The target is an FMN-binding domain-containing protein from Lactobacillus.

Target sequence: MKFKSGSYSSELEKPVKLKADVEIKNNQITDVKLSSAKGERKIEPELEAEFKGQIVSAQSVNIDGISSASILTKAVKSVVGNALAQARLDEESK

Starting nanobody (both chains are numbered sequentially): QVQLVESGGGLVQAGGSLRLSCAASGFISEYADFYWYRQAPGKEREWVAAIAWAGGETRYADSVKGRFTISRDNAKNTVYLQMNSLKPEDTAVYYCNVINLDRSGLWVRYWGQGTQVTVSA

Co-folded model of the target and the binder:
Amino acid sequence: MKFKSGSYSSELEKPVKLKADVEIKNNQITDVKLSSAKGERKIEPELEAEFKGQIVSAQSVNIDGISSASILTKAVKSVVGNALAQARLDEESK
Amino acid sequence: QVQLVESGGGLVQAGGSLRLSCAASGFISEYADFYWYRQAPGKEREWVAAIAWAGGETRYADSVKGRFTISRDNAKNTVYLQMNSLKPEDTAVYYCNVINLDRSGLWVRYWGQGTQVTVSA
């Protein structure tokens, strides 16, 4: 999968509020930040680092997170996935 | 602030059973998930089981499926781990863990101090 370099953001309102900011450089996810739409901290830094570490290592949202059943993990995968979708060098074959 | 206190650990012979309790104090959001982890001497802490606080959905590590059951009592703010058919390799300190959405809207992980489980051959 190829990504266009840049900064991408997405917000989720339900079931819980969460915003993701994703940085991509040289076709690599290099940073993931998780906050509110107002920039307020939504996730304790240790947990945020755990999600960031898994996503950067996997170069995708295909991660176990804290637990695949977790509402938080599902929310993170959704909001980061939406941000990554904006970065995709898309379906040239369509 | 959430505090977690585990209890119910002890010494048991292989094939035996123990029931661990994790009593939580403080506010527990409907979106919280509770976990049991364990750490044997010289090994990294490993996940054992999880339960969603409101819906009660459960998950288990392959090594404990069919032998361990996680449950909760929402009225008592308590999570349990029923451990049956215990094996020496289940020997570890067992930790309760919760990931909770605090009233301030912050997701925070809290750990208990652990309870020792020792399974003799």

All structures and outcomes here are computed predictions, not experimental measurements.

## Candidate 1

Is the A52V/G105I binder predicted to gain or lose affinity relative to the starting design?

Result: It gains and becomes the reference. In CDR2, A52 has no stable contact, whereas valine reaches target A69 and I71, and binder E57 now also meets A69. In CDR3, position 105 keeps its backbone hydrogen bond to target K42. The added nonpolar packing is a plausible cause, though the edits come together.

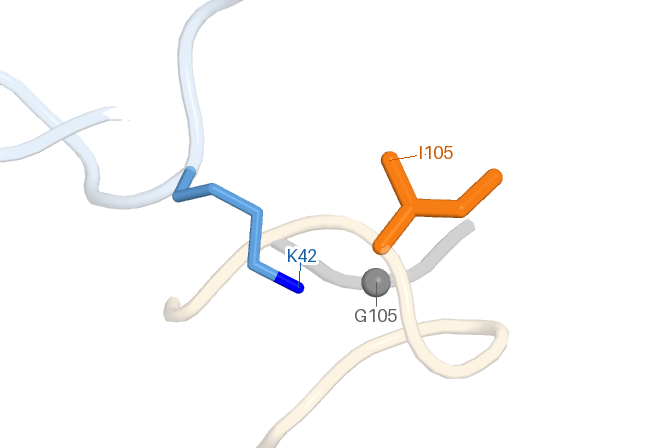
G105I beside target K42, with the old side chain gray, the new one orange and target residues blue. In every panel, a dashed line is a polar contact in that particular model; the text counts only contacts that most of the models share.

## Candidate 2

Should Y35R/E57V be considered a predicted gain in binding?

Result: No, it loses heavily, with no reliable pose. In the reference, Y35 in CDR1 rests on target I66, while E57 touches target A69 and forms a salt bridge with K74. Arginine would bring charge to a nonpolar contact, and valine cannot form the bridge. The reference stands.

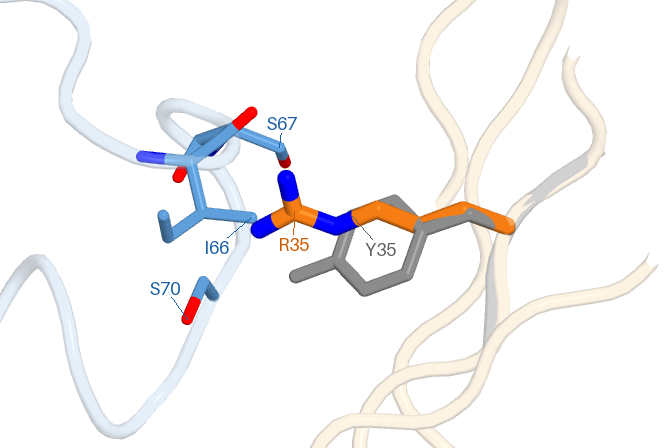
Y35R overlaid on the earlier pose, with target I66, S67 and S70.

## Candidate 3

Would the binder be expected to bind better or worse after R59Y?

Result: Much worse, so the edit is dropped. R59 in CDR2 hydrogen-bonds to target S68 and lies against A69. Tyrosine keeps only the A69 contact, while binder Y35 loses target I66, and V52 and E57 lose A69. The rigid ring seems to unsettle the fit along this target loop.

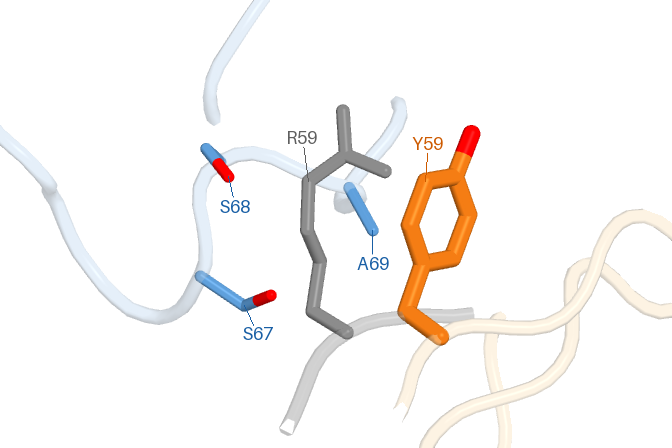
R59Y with target S67, S68 and A69.

## Candidate 4

Could Y35L/D102T boost predicted binding?

Result: Yes, and both edits enter the reference. Leucine rests on target I66 as tyrosine did, position 102 in CDR3 has no lasting contact either way, and binder R109 loses its packing against target L47. An aliphatic side chain may suit I66, but the contacts do not explain the gain.

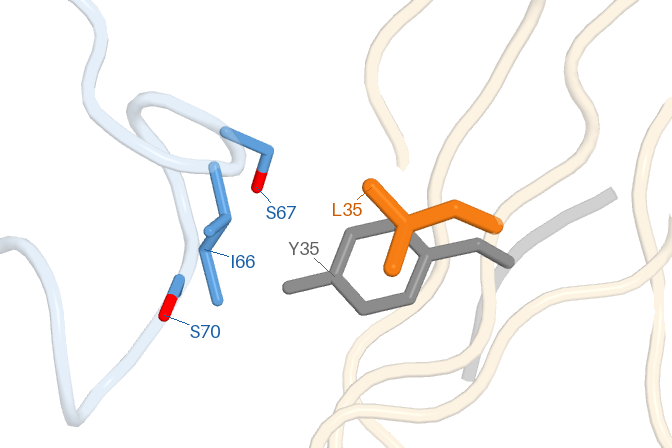
Y35L with target I66, S67 and S70.

## Candidate 5

Does predicted binding rise after I99G/L106R?

Result: No, it falls steeply, and the binder cannot be placed with confidence. In the reference's CDR3, I99 covers target L47 and I66, and L106 lies along R41, K42 and I43. Glycine removes that hydrophobic cover, and arginine adds positive charge beside basic residues, so either could be responsible. Neither is kept.

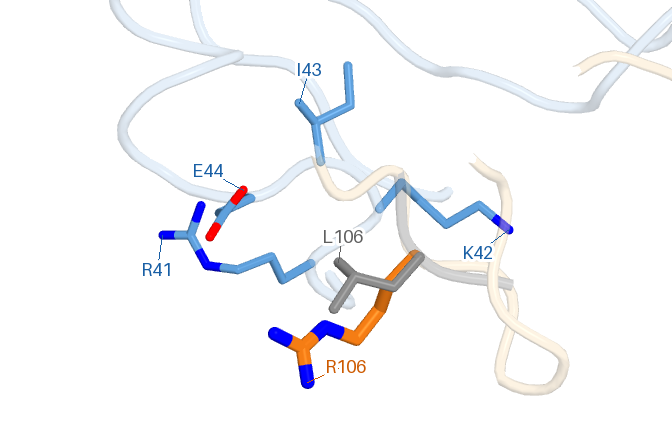
L106R overlaid on the earlier pose, with target R41, K42, I43 and E44.

## Candidate 6

Does R59T gain or lose modelled affinity against the reference?

Result: It loses and is set aside. Arginine's hydrogen bond to target S68 disappears, and threonine only grazes S67, S68 and A69. Since tyrosine also loses this bond, the position probably needs arginine's long, flexible reach to donate it.

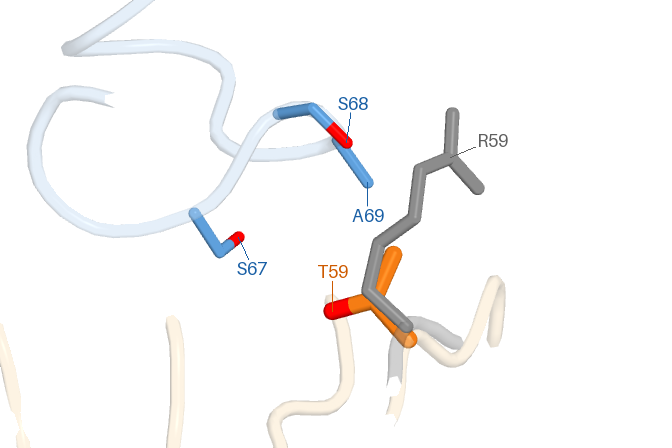
R59T with target S67, S68 and A69.

## Candidate 7

Does Y31R/W107A count as a predicted gain in binding?

Result: No, it is a large loss, and the pose is uncertain. In the reference, Y31 in CDR1 contacts target V16 and I71. W107 in CDR3 sits against target V16, I43 and L72, while its backbone hydrogen-bonds to that of K42 and E44. Both edits take an aromatic ring away from hydrophobic partners, a likely cost. The reference is unchanged.

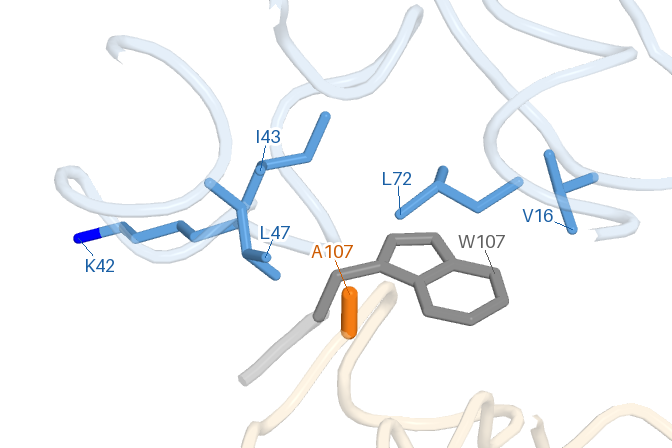
W107A with target V16, K42, I43, L47 and L72.

## Candidate 8

Is binding predicted to be better or worse with Y31R/V108G?

Result: Far worse, with no dependable pose, and the pair is discarded. Y31R again puts charge where tyrosine meets target V16 and I71. V108 in CDR3 only brushes target E44, so the repeated Y31R is suspect, although glycine could also loosen the backbone beside binder W107.

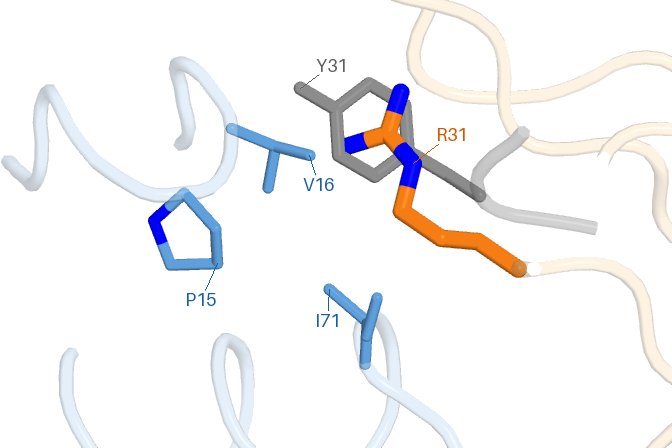
Y31R with target P15, V16 and I71.

## Candidate 9

Might V52A strengthen binding in the model?

Result: No, it weakens it greatly, so valine stays. V52 packs against target A69, which alanine hardly reaches. This reversal isolates an edit from candidate 1 and suggests that valine's extra methyl groups fill space that matters.

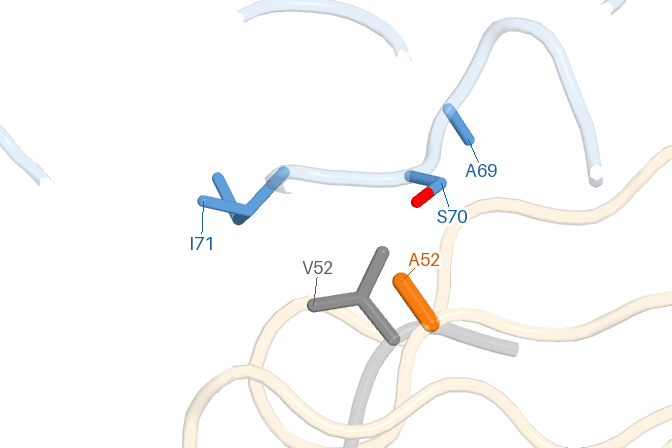
V52A with target A69, S70 and I71.

## Candidate 10

Does computed binding go up after I105V/W107M?

Result: No, it drops sharply, and neither edit is retained. Position 105 loses its backbone hydrogen bond to target K42. Methionine at 107 preserves the backbone pairing and the contacts with target I43 and L72, but touches L18 in place of V16. A flexible chain may fill this patch less well than tryptophan's broad ring, though the lost bond could also matter.

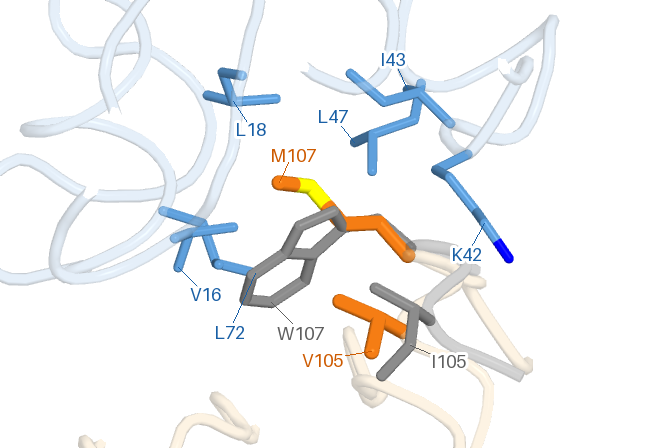
W107M and I105V with target V16, L18, K42, I43, L47 and L72.

## Candidate 11

Is D33F/W107Q expected to gain or lose affinity?

Result: It loses a great deal, and no convincing pose emerges. In the reference, D33 in CDR1 touches and hydrogen-bonds to target S70, a bond phenylalanine's side chain cannot make. Glutamine at 107 would place a polar amide among target V16, I43 and L72. Either mismatch could explain the loss, and the reference holds.

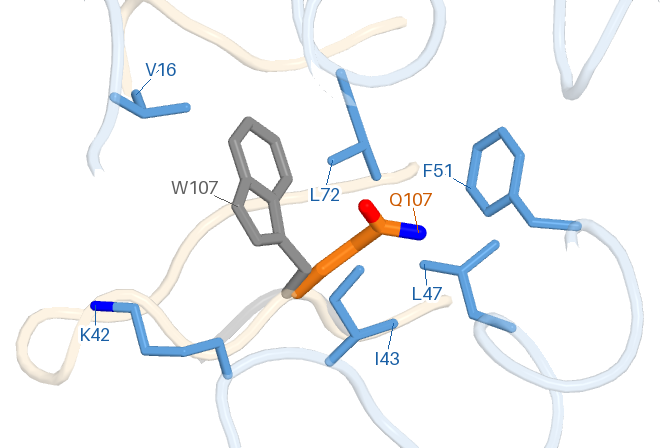
W107Q overlaid on the earlier pose, with target V16, K42, I43, L47, F51 and L72.

## Candidate 12

Should E57M/W107Y be classed as a modelled gain in binding?

Result: No, it is a major loss and goes no further. Tyrosine keeps tryptophan's packing partners and backbone bonds, but methionine at 57 gives up target A69 and the K74 salt bridge. Binder R59 also loses its bond to target S68, while binder W47 picks up S67. The visible damage centres on CDR2, although the smaller ring at 107 may contribute.

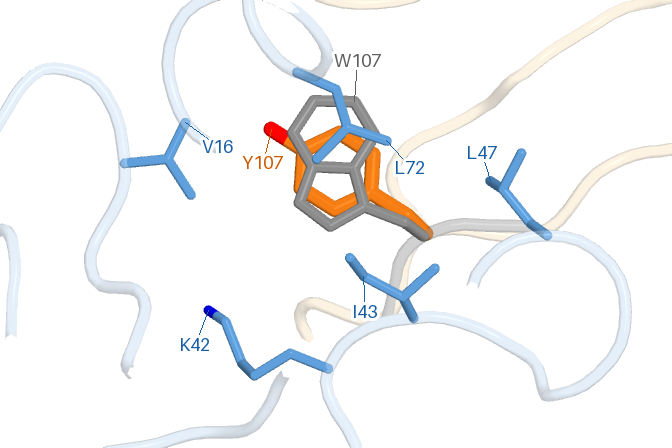
W107Y with target V16, K42, I43, L47 and L72.

## Candidate 13

Would L35M/A50L bind better or worse, by prediction?

Result: Worse, so the reference remains. Methionine contacts target I66 as leucine does. A50 in CDR2 skims target S67, and leucine there skims I66, A69 and S70 as well, without firm packing. Crowding is possible, but the contacts give no clear explanation.

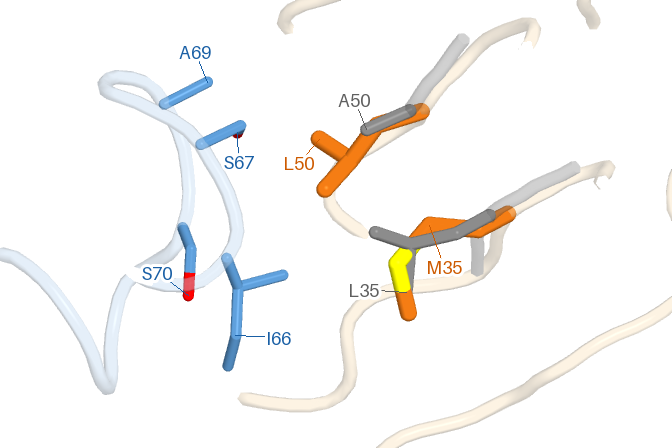
A50L and L35M with target I66, S67, A69 and S70.

## Candidate 14

Could D33Y/R59E improve predicted affinity?

Result: No, it reduces it severely and leaves the pose unresolved. The reference's D33 and R59 hydrogen-bond to target S70 and S68, respectively. Tyrosine is probably too bulky to replace aspartate, and glutamate reverses arginine's charge and cannot act as the donor. Both edits are dropped.

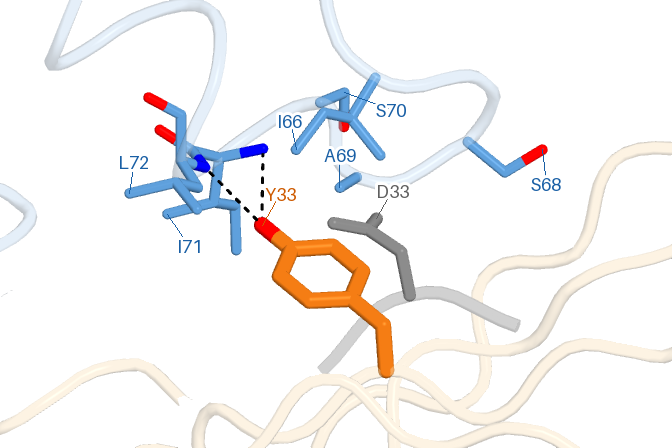
D33Y with target I66, S68, A69, S70, I71 and L72.

## Candidate 15

Does modelled binding rise after I99V?

Result: Yes, it rises, and this becomes the reference. Valine touches target L47 and I66 just as isoleucine does, so the contacts alone do not account for the gain. A slightly smaller side chain that stays branched and hydrophobic may fit more comfortably.

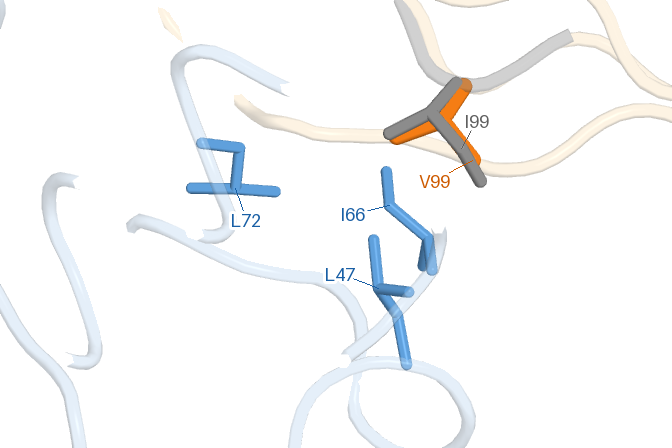
I99V with target L47, I66 and L72.

## Candidate 16

Does Y31N/D33G gain or lose predicted affinity?

Result: It loses substantially and is not kept. Asparagine retains tyrosine's contact with target I71, but glycine gives up D33's packing on target I66 and S70 and its hydrogen bond to S70. Binder E57 and V99 also lose target A69 and I66, respectively. D33 may help seat this whole loop, though Y31N could share the blame.

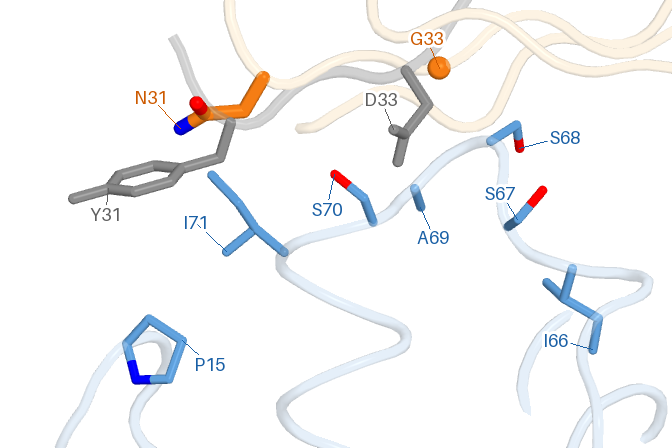
Y31N and D33G with target P15, I66, S67, S68, A69, S70 and I71.

## Candidate 17

Is A50V/V99P a computed gain in binding?

Result: No, it is a steep loss, without a trustworthy pose. In the reference, A50 lightly touches target S67, and V99 packs against target L47 and I66. Proline may distort the base of CDR3, and extra bulk at 50 may crowd the interface. The reference stays.

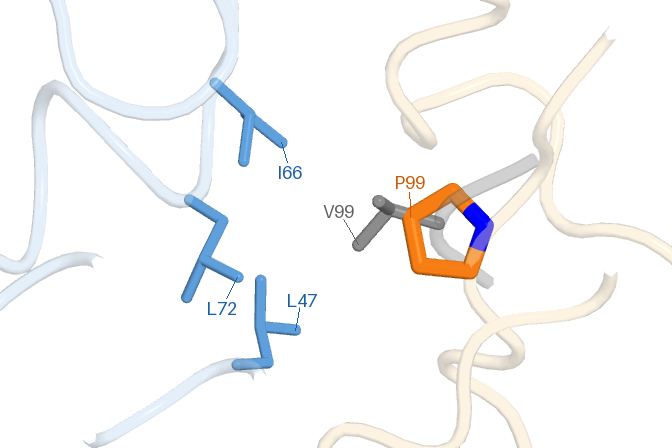
V99P overlaid on the earlier pose, with target L47, I66 and L72.

## Candidate 18

Should binding be predicted to get better or worse after Y31N/R109Y?

Result: Much worse, with no clear placement on the target, so both edits are left behind. In the reference, R109 in CDR3 makes a backbone hydrogen bond to target E44 and a salt bridge with E50. Tyrosine cannot supply the charge, and Y31N removes the ring beside target I71. Their effects cannot be separated.

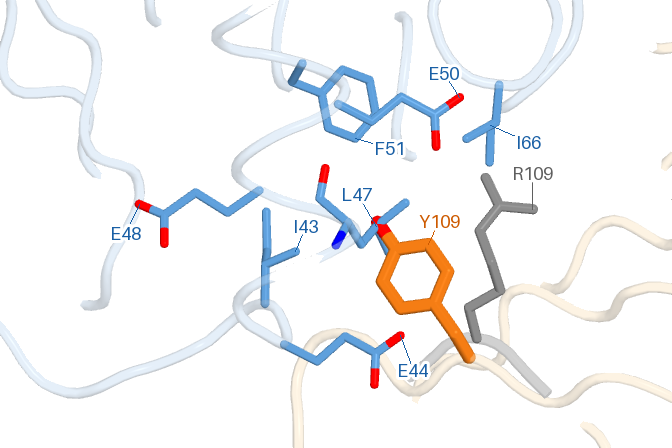
R109Y overlaid on the earlier pose, with target I43, E44, L47, E50 and I66 among the residues drawn.

## Candidate 19

Could Y31N/V52D enhance binding in the model?

Result: No, it weakens it greatly, and the reference is retained. N31 and D52 still touch target I71 and A69, respectively. Binder R59 loses its packing on A69, while W107 gains target I71. Both edits put polar groups against nonpolar side chains, which probably costs more than the surviving contacts suggest.

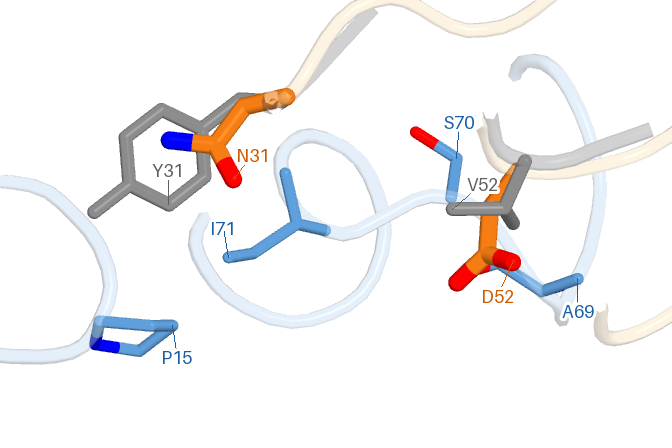
Y31N and V52D with target P15, A69, S70 and I71.

## The final design

Candidate 15 is the best overall. It carries Y35L/A52V/I99V/D102T/G105I and is predicted to bind far better than the starting nanobody, with a confidently modelled interface.

Final sequence: QVQLVESGGGLVQAGGSLRLSCAASGFISEYADFLWYRQAPGKEREWVAAIVWAGGETRYADSVKGRFTISRDNAKNTVYLQMNSLKPEDTAVYYCNVVNLTRSILWVRYWGQGTQVTVSA

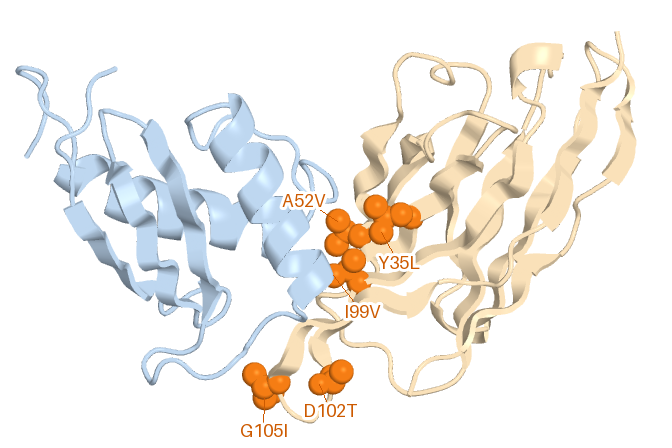
The final complex, with the target pale blue, the binder pale orange and side chains that differ from the start as orange spheres.

## What this target wants

Along the target's I66 to S70 loop, the predictions favor compact hydrophobic side chains supported by hydrogen bonds. Binder L35 and V99 cover I66, V99 also meets L47, and V52 and E57 rest on A69. Binder D33 bonds to target S70, and R59 to S68. Single edits give the firmest evidence, favoring valine over alanine at 52, valine over isoleucine at 99, and arginine over tyrosine or threonine at 59.

Elsewhere, the predictions favor keeping a large aromatic at binder 107 against target V16, I43 and L72, with its backbone paired to K42 and E44. They also favor nonpolar L106 along target R41 to I43, aromatic Y31 on I71, and positive R109 opposite E50. These preferences are less certain because they come from paired edits.

On the same paired evidence, the predictions disfavor charged or polar replacements at the binder's hydrophobic contacts, bulk at 50, glycine or aromatics at 33, glycine or proline at 99, and loss of the acid at 57.